Variants of a minibinder against a LytTR family regulator

The target is a LytTR family transcriptional regulator from Lachnospiraceae.

Target sequence: MSDLLDIKLIIDKACEKLTVTIRNKERNDDVEGVIAAIEAYANKKIPMIPAYFKNSVVMLPQGQIFRLYISNRKVMIRTSGRVYEVRKNLSELEKTLDQDRFVRISQSEIINIRKVKRFDFSAVGTIGVEMENGESTWVARRRVRDVKNVLMKGGSHGSEN

Starting binder sequence: DNYTLAELESILLITLAYYSQNVDPERDYSVDFDNLRNPEFRRMLAAAYRQYQRIRAGESDGREFARLMRALLAKFGTVRN

Here is the predicted structure of the unmutated complex.
Amino acid sequence: MSDLLDIKLIIDKACEKLTVTIRNKERNDDVEGVIAAIEAYANKKIPMIPAYFKNSVVMLPQGQIFRLYISNRKVMIRTSGRVYEVRKNLSELEKTLDQDRFVRISQSEIINIRKVKRFDFSAVGTIGVEMENGESTWVARRRVRDVKNVLMKGGSHGSEN
Amino acid sequence: DNYTLAELESILLITLAYYSQNVDPERDYSVDFDNLRNPEFRRMLAAAYRQYQRIRAGESDGREFARLMRALLAKFGTVRN
């Protein structure tokens, strides 16, 4: 049990977020198991979002969300499957959503950066966004700096692949 | 029971979130709100909520809550994949 892991706790006042560093000779099944356990713990801290479809509710894990956007005066959530309604405004949702994964790109839209296939910086004064499900959107000019800041933090905190 | 419809909706969201996150995270359950008017559903939901409250108080390991919610969802819920 204890022979598998050597755990060292470091307290650093300059640290902005709980950081886990895994050091091993190779990436093997033991490393994958530890990563999975850490992710499972972290995901339990992230609240689910009540999502409505017709007369029913489901509790959506935030990881399933691609986009949150306003349509016909309602806040909608795009998943890989269907679109749901949410009974909170984007400002309230912004406070509930994991800020390492979600960024507000306009007054009417929040995206999950982990579900972005490609960012396009070639357009003047904006950033193009292609989601993994093929949908496209654009970062409002007023939000470009904020989005770039989140992308730089995301590279250091939660890069995958 | 003495709960308003709004209170029952809140209780459903709390218990469903806890169940989905801690008991059966591999399945998404959908619940139709018409059930909030069904007396059997209300009684089962209230019973599950009492067990949820005991979990929060450190008085339960969650097995009874899981049993009650599983029975409720088997009868009134829909599994989505």

All structures and binding outcomes described here are computed predictions, and none comes from an experiment.

The first design makes the substitution Q21D in helix 1 of the binder, and it is predicted to destabilize the complex. Q21 hydrogen bonds to the backbone of target N43 and K44 and rests against K44 and M48. With aspartate there, the binder cannot be placed reliably. A plausible reading is that a short, negatively charged side chain, with no hydrogen to donate, is a poor partner for this stretch of backbone.

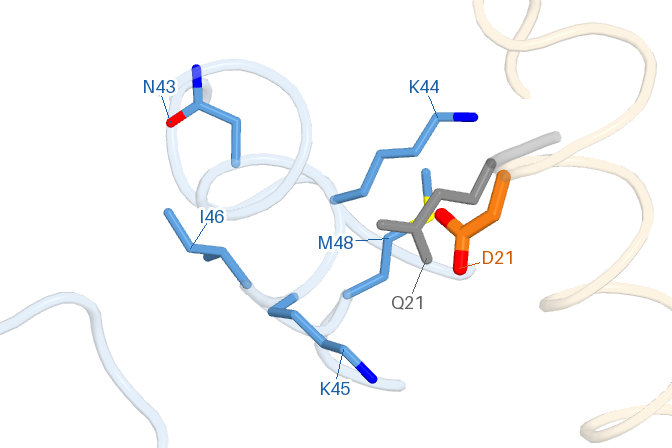
Binder substitution Q21D, with the old side chain in gray, the new one in orange, and target residues including N43, K44 and M48 in blue. Each close-up shows one of several predicted models, with close polar atoms joined by dashes; the text counts only contacts that most of the models share.

Q21N, at the same position, leaves predicted stability about where it was. Asparagine gives up the glutamine's contacts but hydrogen bonds to the backbone of target M48, while binder S20 and D28 pick up packing against target M59 and P61, respectively. Since asparagine and aspartate are nearly the same size, the neutral amide seems to matter more than length. The starting design remains the baseline.

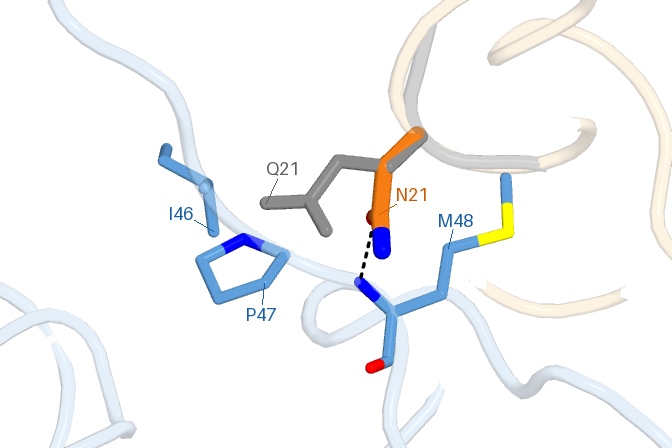
Q21N beside target I46, P47 and M48, with the old binder superimposed on the new pose.

S30E, in the binder loop following helix 1, is predicted to stabilize the complex greatly. Serine only grazes target S56 and V57. Glutamate lies against S56, hydrogen bonds to it and forms a salt bridge with target R82, although binder Q21 loses its packing on target K44. The extra reach and the negative charge apparently put a nearly idle position to work. This design becomes the baseline.

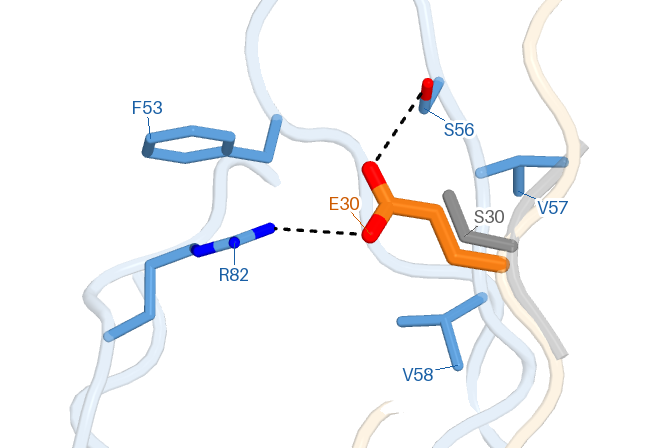
S30E among target F53, S56, V57, V58 and R82.

Combining A17F, F33S and D34Q gives a large predicted destabilization. In the baseline, A17 touches target M59 and D34 hydrogen bonds to target N55. F33, in helix 2, sits against target Y52, N55 and V57 and makes a main-chain hydrogen bond with N55. The variant has no dependable placement. I suspect the loss of the ring at 33, since serine cannot cover the same surface, but the substitutions cannot be separated.

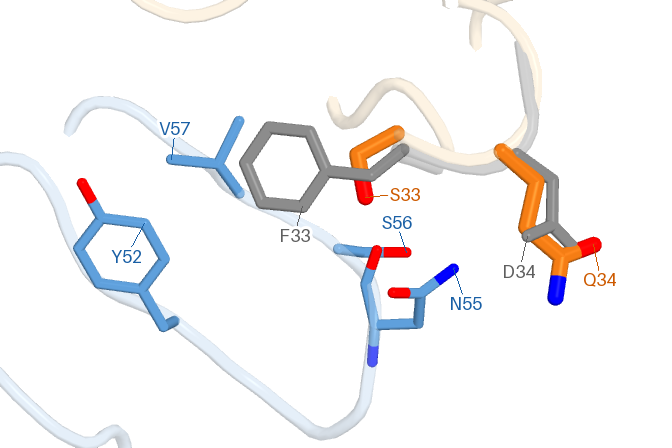
F33S and D34Q near target Y52, N55, S56 and V57, with the variant superimposed on the baseline pose.

A design carrying L16P, V31L and D34Y is predicted to destabilize the complex severely. These positions normally supply packing on target M59, a main-chain hydrogen bond with target V57 and a hydrogen bond to target N55, respectively. The new pose is too uncertain to read. Proline within helix 1 is a likely liability, because it lacks the backbone NH that a helix needs, though the other substitutions may contribute.

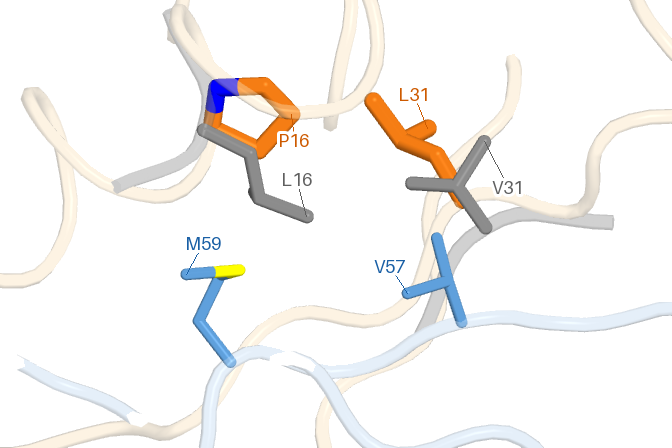
V31L and L16P near target V57 and M59, with the variant overlaid on the baseline pose.

With L13Y, V31M and D32N together, the complex is predicted to be much less stable. L13 in helix 1 contacts target V57, whereas the tyrosine lies against target P50 and Y52. M31 keeps the main-chain bond to target V57, and N32 still hydrogen bonds to target N55. Added bulk at 13 or 31 may disturb the fit, but the contacts do not account for so large a loss.

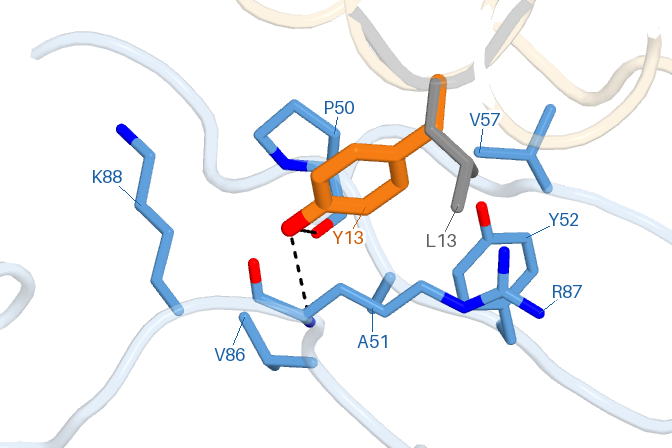
L13Y with target residues including P50, Y52, V57 and R87, the old binder overlaid on the new pose.

The single substitution Q21W is predicted to destabilize the complex strongly. In the current baseline, Q21 hydrogen bonds to the backbone of target K44 and I46 and leans on target M48. Tryptophan instead spreads over target K45, I46 and P47 without those bonds, and binder D28 gains contact with target P61. Packing seems a poor exchange for backbone hydrogen bonding here, which fits the tolerance of asparagine.

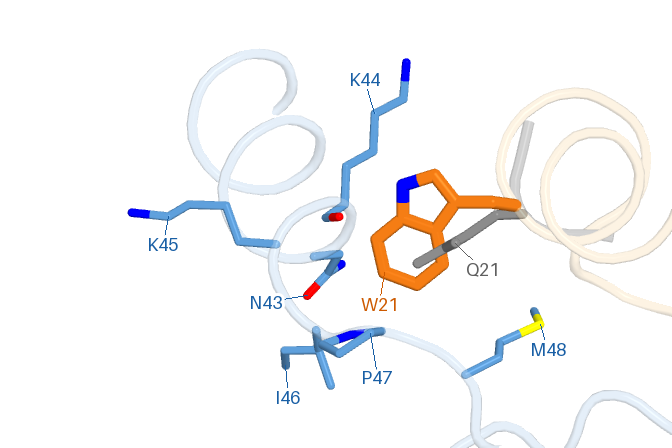
Q21W against the target segment from N43 to M48.

Y29Q, F33I and R80Y together bring a steep drop in predicted stability. In the baseline, Y29 only brushes the target strand from V57 to M59, F33 covers target Y52, N55 and V57, and R80 sits near the like-charged target R82. No trustworthy pose emerges for the variant. This is another poor result involving F33, which suggests that its flat ring matters, although neither design isolates that position.

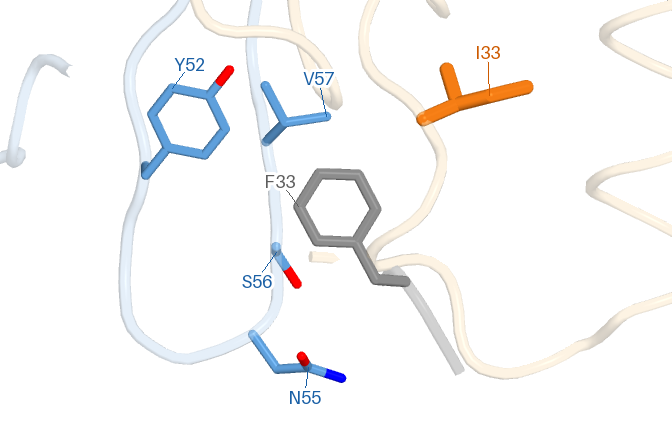
F33I near target Y52, N55, S56 and V57, with the variant placed on the baseline pose.

The combination L13V, L16Q and R80V is predicted neither to stabilize nor to destabilize the complex appreciably. Binder position 13 trades target V57 for P50 and M59, Q16 keeps the leucine's contact with M59, and binder S20 joins it there. V80 removes the positive charge near target R82 and just reaches target V58. The substitutions could each be neutral or could offset one another, and they are not carried forward.

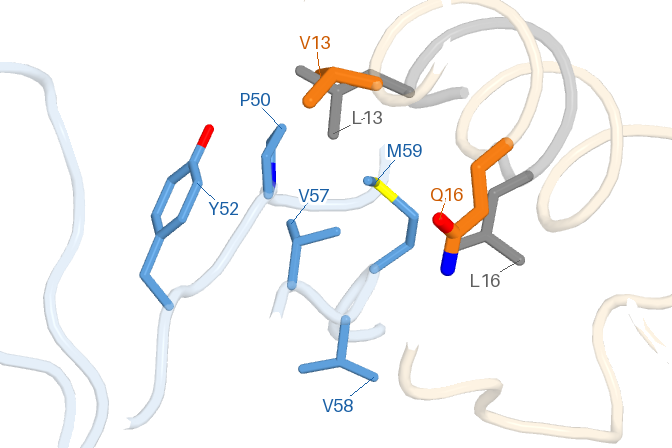
L13V and L16Q with target P50, Y52 and V57 to M59.

V31H is predicted to destabilize the complex by a wide margin. V31 pairs its backbone with that of target V57, and the histidine variant cannot be positioned with confidence. A main-chain bond does not in itself require valine, so the effect is probably indirect: a polar ring may fit badly where the binder loop has to lie along the target strand.

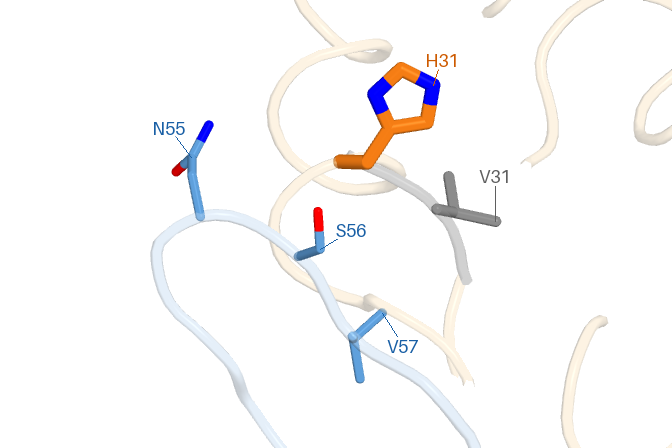
V31H beside target N55, S56 and V57, with the variant superimposed on the baseline pose.

For A17Y in helix 1, the prediction is a large stabilization. Alanine reaches only target M59, while tyrosine contacts both M48 and M59. Nearby, binder S20 gains packing on M59 and binder Q21 gains a hydrogen bond to the M48 backbone. Flexible methionine side chains pack well against aromatic rings, so the tyrosine probably fills out this patch and helps seat the helix. The baseline now carries S30E and A17Y.

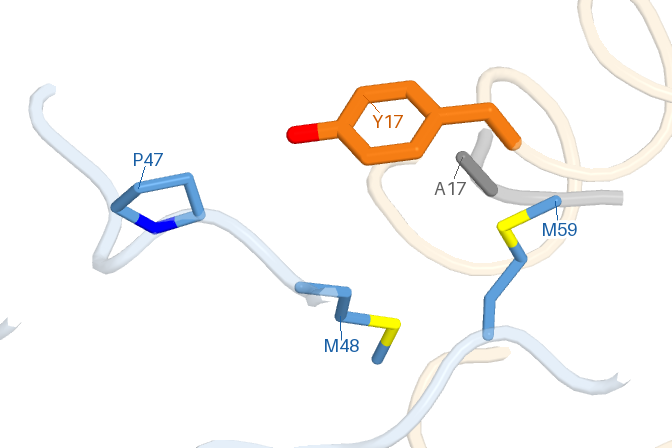
A17Y with target P47, M48 and M59.

E30N is predicted to destabilize the new baseline complex sharply. Asparagine preserves the hydrogen bond to target S56, but loses both the packing against that residue and the salt bridge to target R82. Taken with the original serine, this argues that a short polar side chain is not enough, and that glutamate's value lies in its charge, its reach or both.

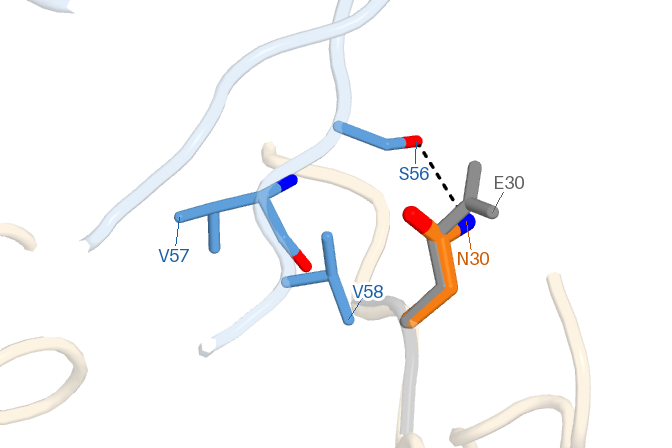
E30N near target S56, V57 and V58, with the old binder superimposed on the new pose.

Making L13V, Y17K and D28T together leaves predicted stability essentially unchanged. Position 13 moves from target V57 to P50, K17 keeps target M59 but loses M48, and T28 gives up the aspartate's hydrogen bond to target Q64. Binder Q21 loses its bond to the target I46 backbone but gains packing on P47 and M48, and binder E30 gains target V58. These gains may offset the losses, and lysine's long aliphatic stem may partly stand in for the ring. The baseline is kept.

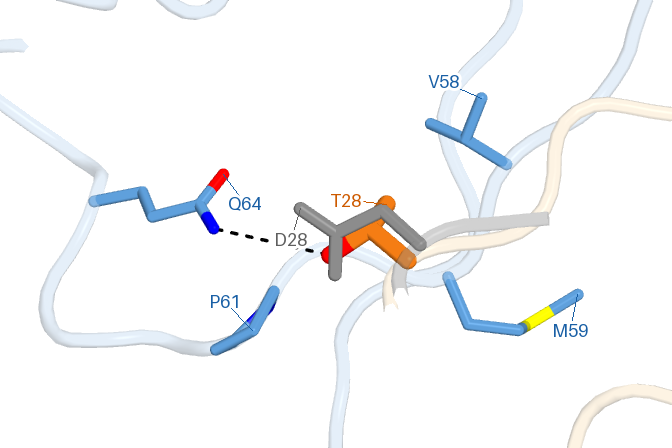
D28T among target V58, M59, P61 and Q64.

A design with L16R, V31L and D32H is predicted to destabilize the complex heavily. In the baseline, L16 rests on target M59, V31 pairs with the target V57 backbone and D32 hydrogen bonds to target N55. The variant's placement is unreliable, so its contacts offer no explanation. A charged arginine beside the methionine could be costly, as could a bulkier loop.

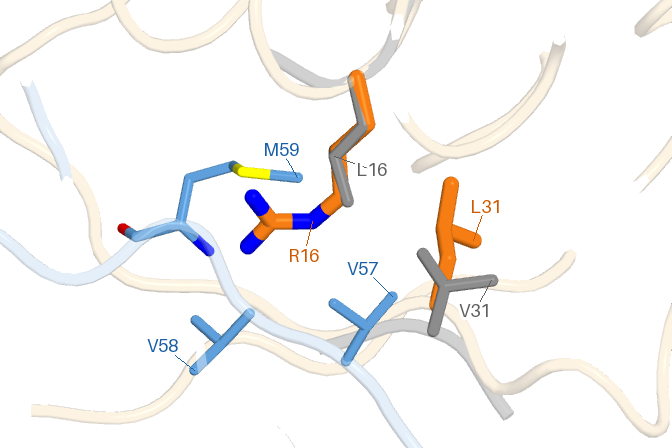
L16R and V31L near target V57, V58 and M59, with the variant overlaid on the baseline pose.

Together, L13V, D32N and R80L are predicted to stabilize the complex. V13 draws back from target V57 to only glancing contact, and position 32 switches its hydrogen bond from target N55 to S56, while binder E30 loses its own bond to S56. Binder Q21 gains packing on target P47. L80 skims target V58, R82 and Y84, and no longer presents a positive charge to R82. Relief of that repulsion is an attractive explanation, but it is not isolated, and earlier combinations that removed R80 brought no gain. All three substitutions enter the baseline.

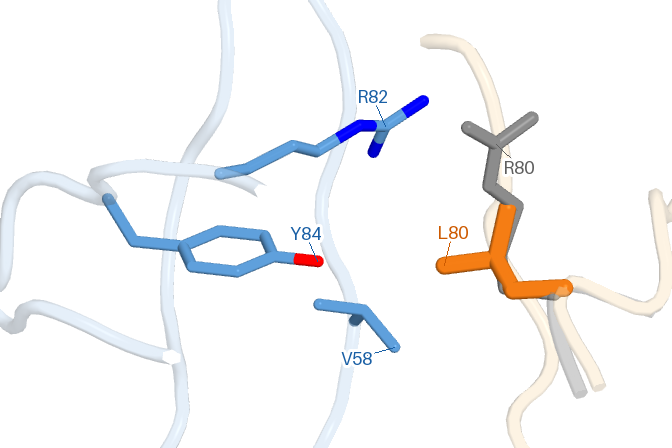
R80L beside target V58, R82 and Y84.

V31I makes little difference to predicted stability. Isoleucine keeps the main-chain bond with target V57, while binder V13 gains contact with target P50 and binder N32 adds a hydrogen bond to target N55. A slightly larger aliphatic side chain appears to support the loop as valine does, and the baseline retains V31.

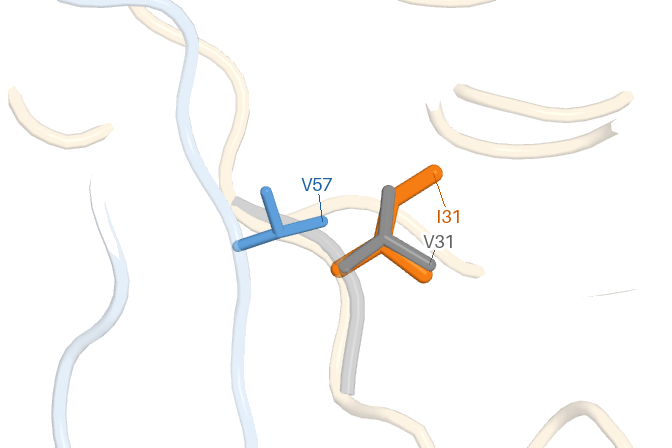
V31I next to target V57.

The set L16M, Y17S and A57G is predicted to destabilize the complex. M16 contacts target V57 as well as M59, but S17 makes only faint contact with target P50 and M59, where tyrosine covered M48 and M59. Binder Q21 loses target P47, although binder V13 gains target P50 and binder N32 bonds to target N55. Binder position 57, in helix 3, has no consistent contact with the target before or after. Lost packing at 17 is the likeliest cause, though glycine could also loosen helix 3.

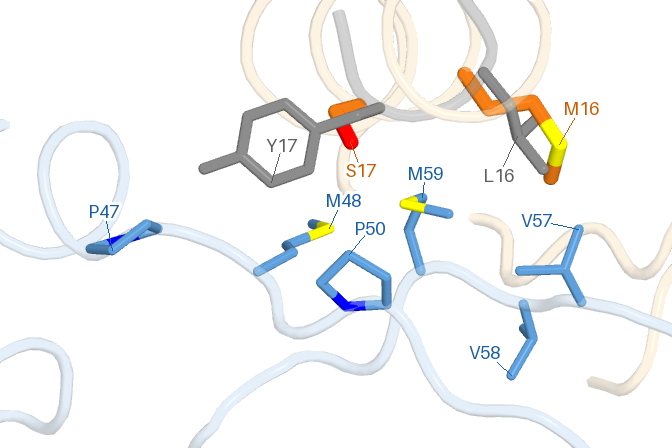
Y17S and L16M with target residues including M48, P50, V57 and M59.

V31L on its own is predicted to leave the complex about as stable as the baseline, and it is not adopted. The main-chain bond with target V57 persists. Binder L16 and L80 gain packing on target V57 and R82, respectively, while binder E9 loses its salt bridge to target R87. This suggests that the earlier designs containing V31L suffered from their other substitutions, although they were built on different baselines.

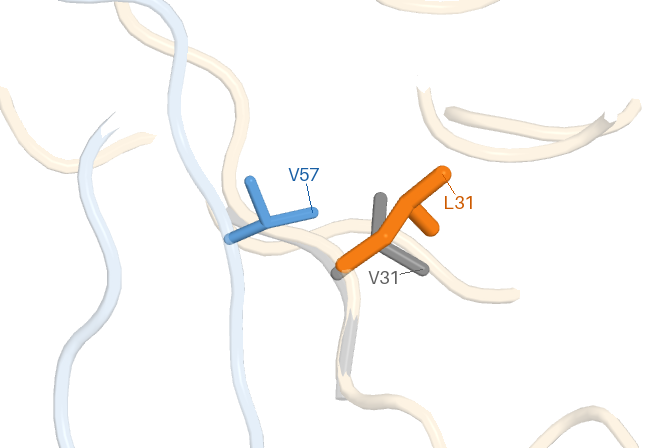
V31L next to target V57, with the old binder overlaid on the new pose.

The best design of the series carries L13V, A17Y, S30E, D32N and R80L. Its interface is modelled with confidence, and its complex is predicted to be far more stable than that of the starting design.

Final binder sequence: DNYTLAELESILVITLYYYSQNVDPERDYEVNFDNLRNPEFRRMLAAAYRQYQRIRAGESDGREFARLMRALLAKFGTVLN

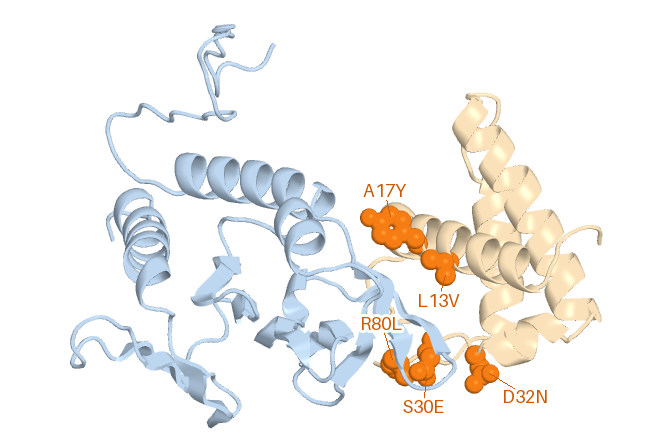
The whole final complex, with the target in pale blue, the binder in pale orange and the side chains that differ from the start as orange spheres.

The predictions favor a binder that covers target M48 and M59 with one helix and lays a loop along target N55 to V57. The clearest preferences are for glutamate at binder position 30, within reach of target R82, and tyrosine at 17, spanning both methionines with support from binder L16 and S20. Lysine at 17 is tolerated in one combination, whereas small residues fare less well. Position 21 favors a neutral amide, glutamine or asparagine, that can hydrogen bond to the target backbone. Position 31 pairs with target V57 through its main chain and accepts valine, isoleucine or leucine.

On the weaker evidence of combined substitutions, the predictions also favor keeping binder F33 against target Y52 and V57, and binder D34 bonded to target N55. They accept valine or leucine at 13 and aspartate or asparagine at 32, and may prefer an uncharged aliphatic residue at 80. Binder E9 and D28 add polar links to target R87 and Q64, though each link is lost in a design with little net change. The binder substitutions to avoid are aspartate or tryptophan at 21, a short neutral residue at 30 and histidine at 31. Proline or arginine at 16, tyrosine at 13 and replacement of F33 are also suspect, since they appear only in combinations predicted to destabilize the complex greatly.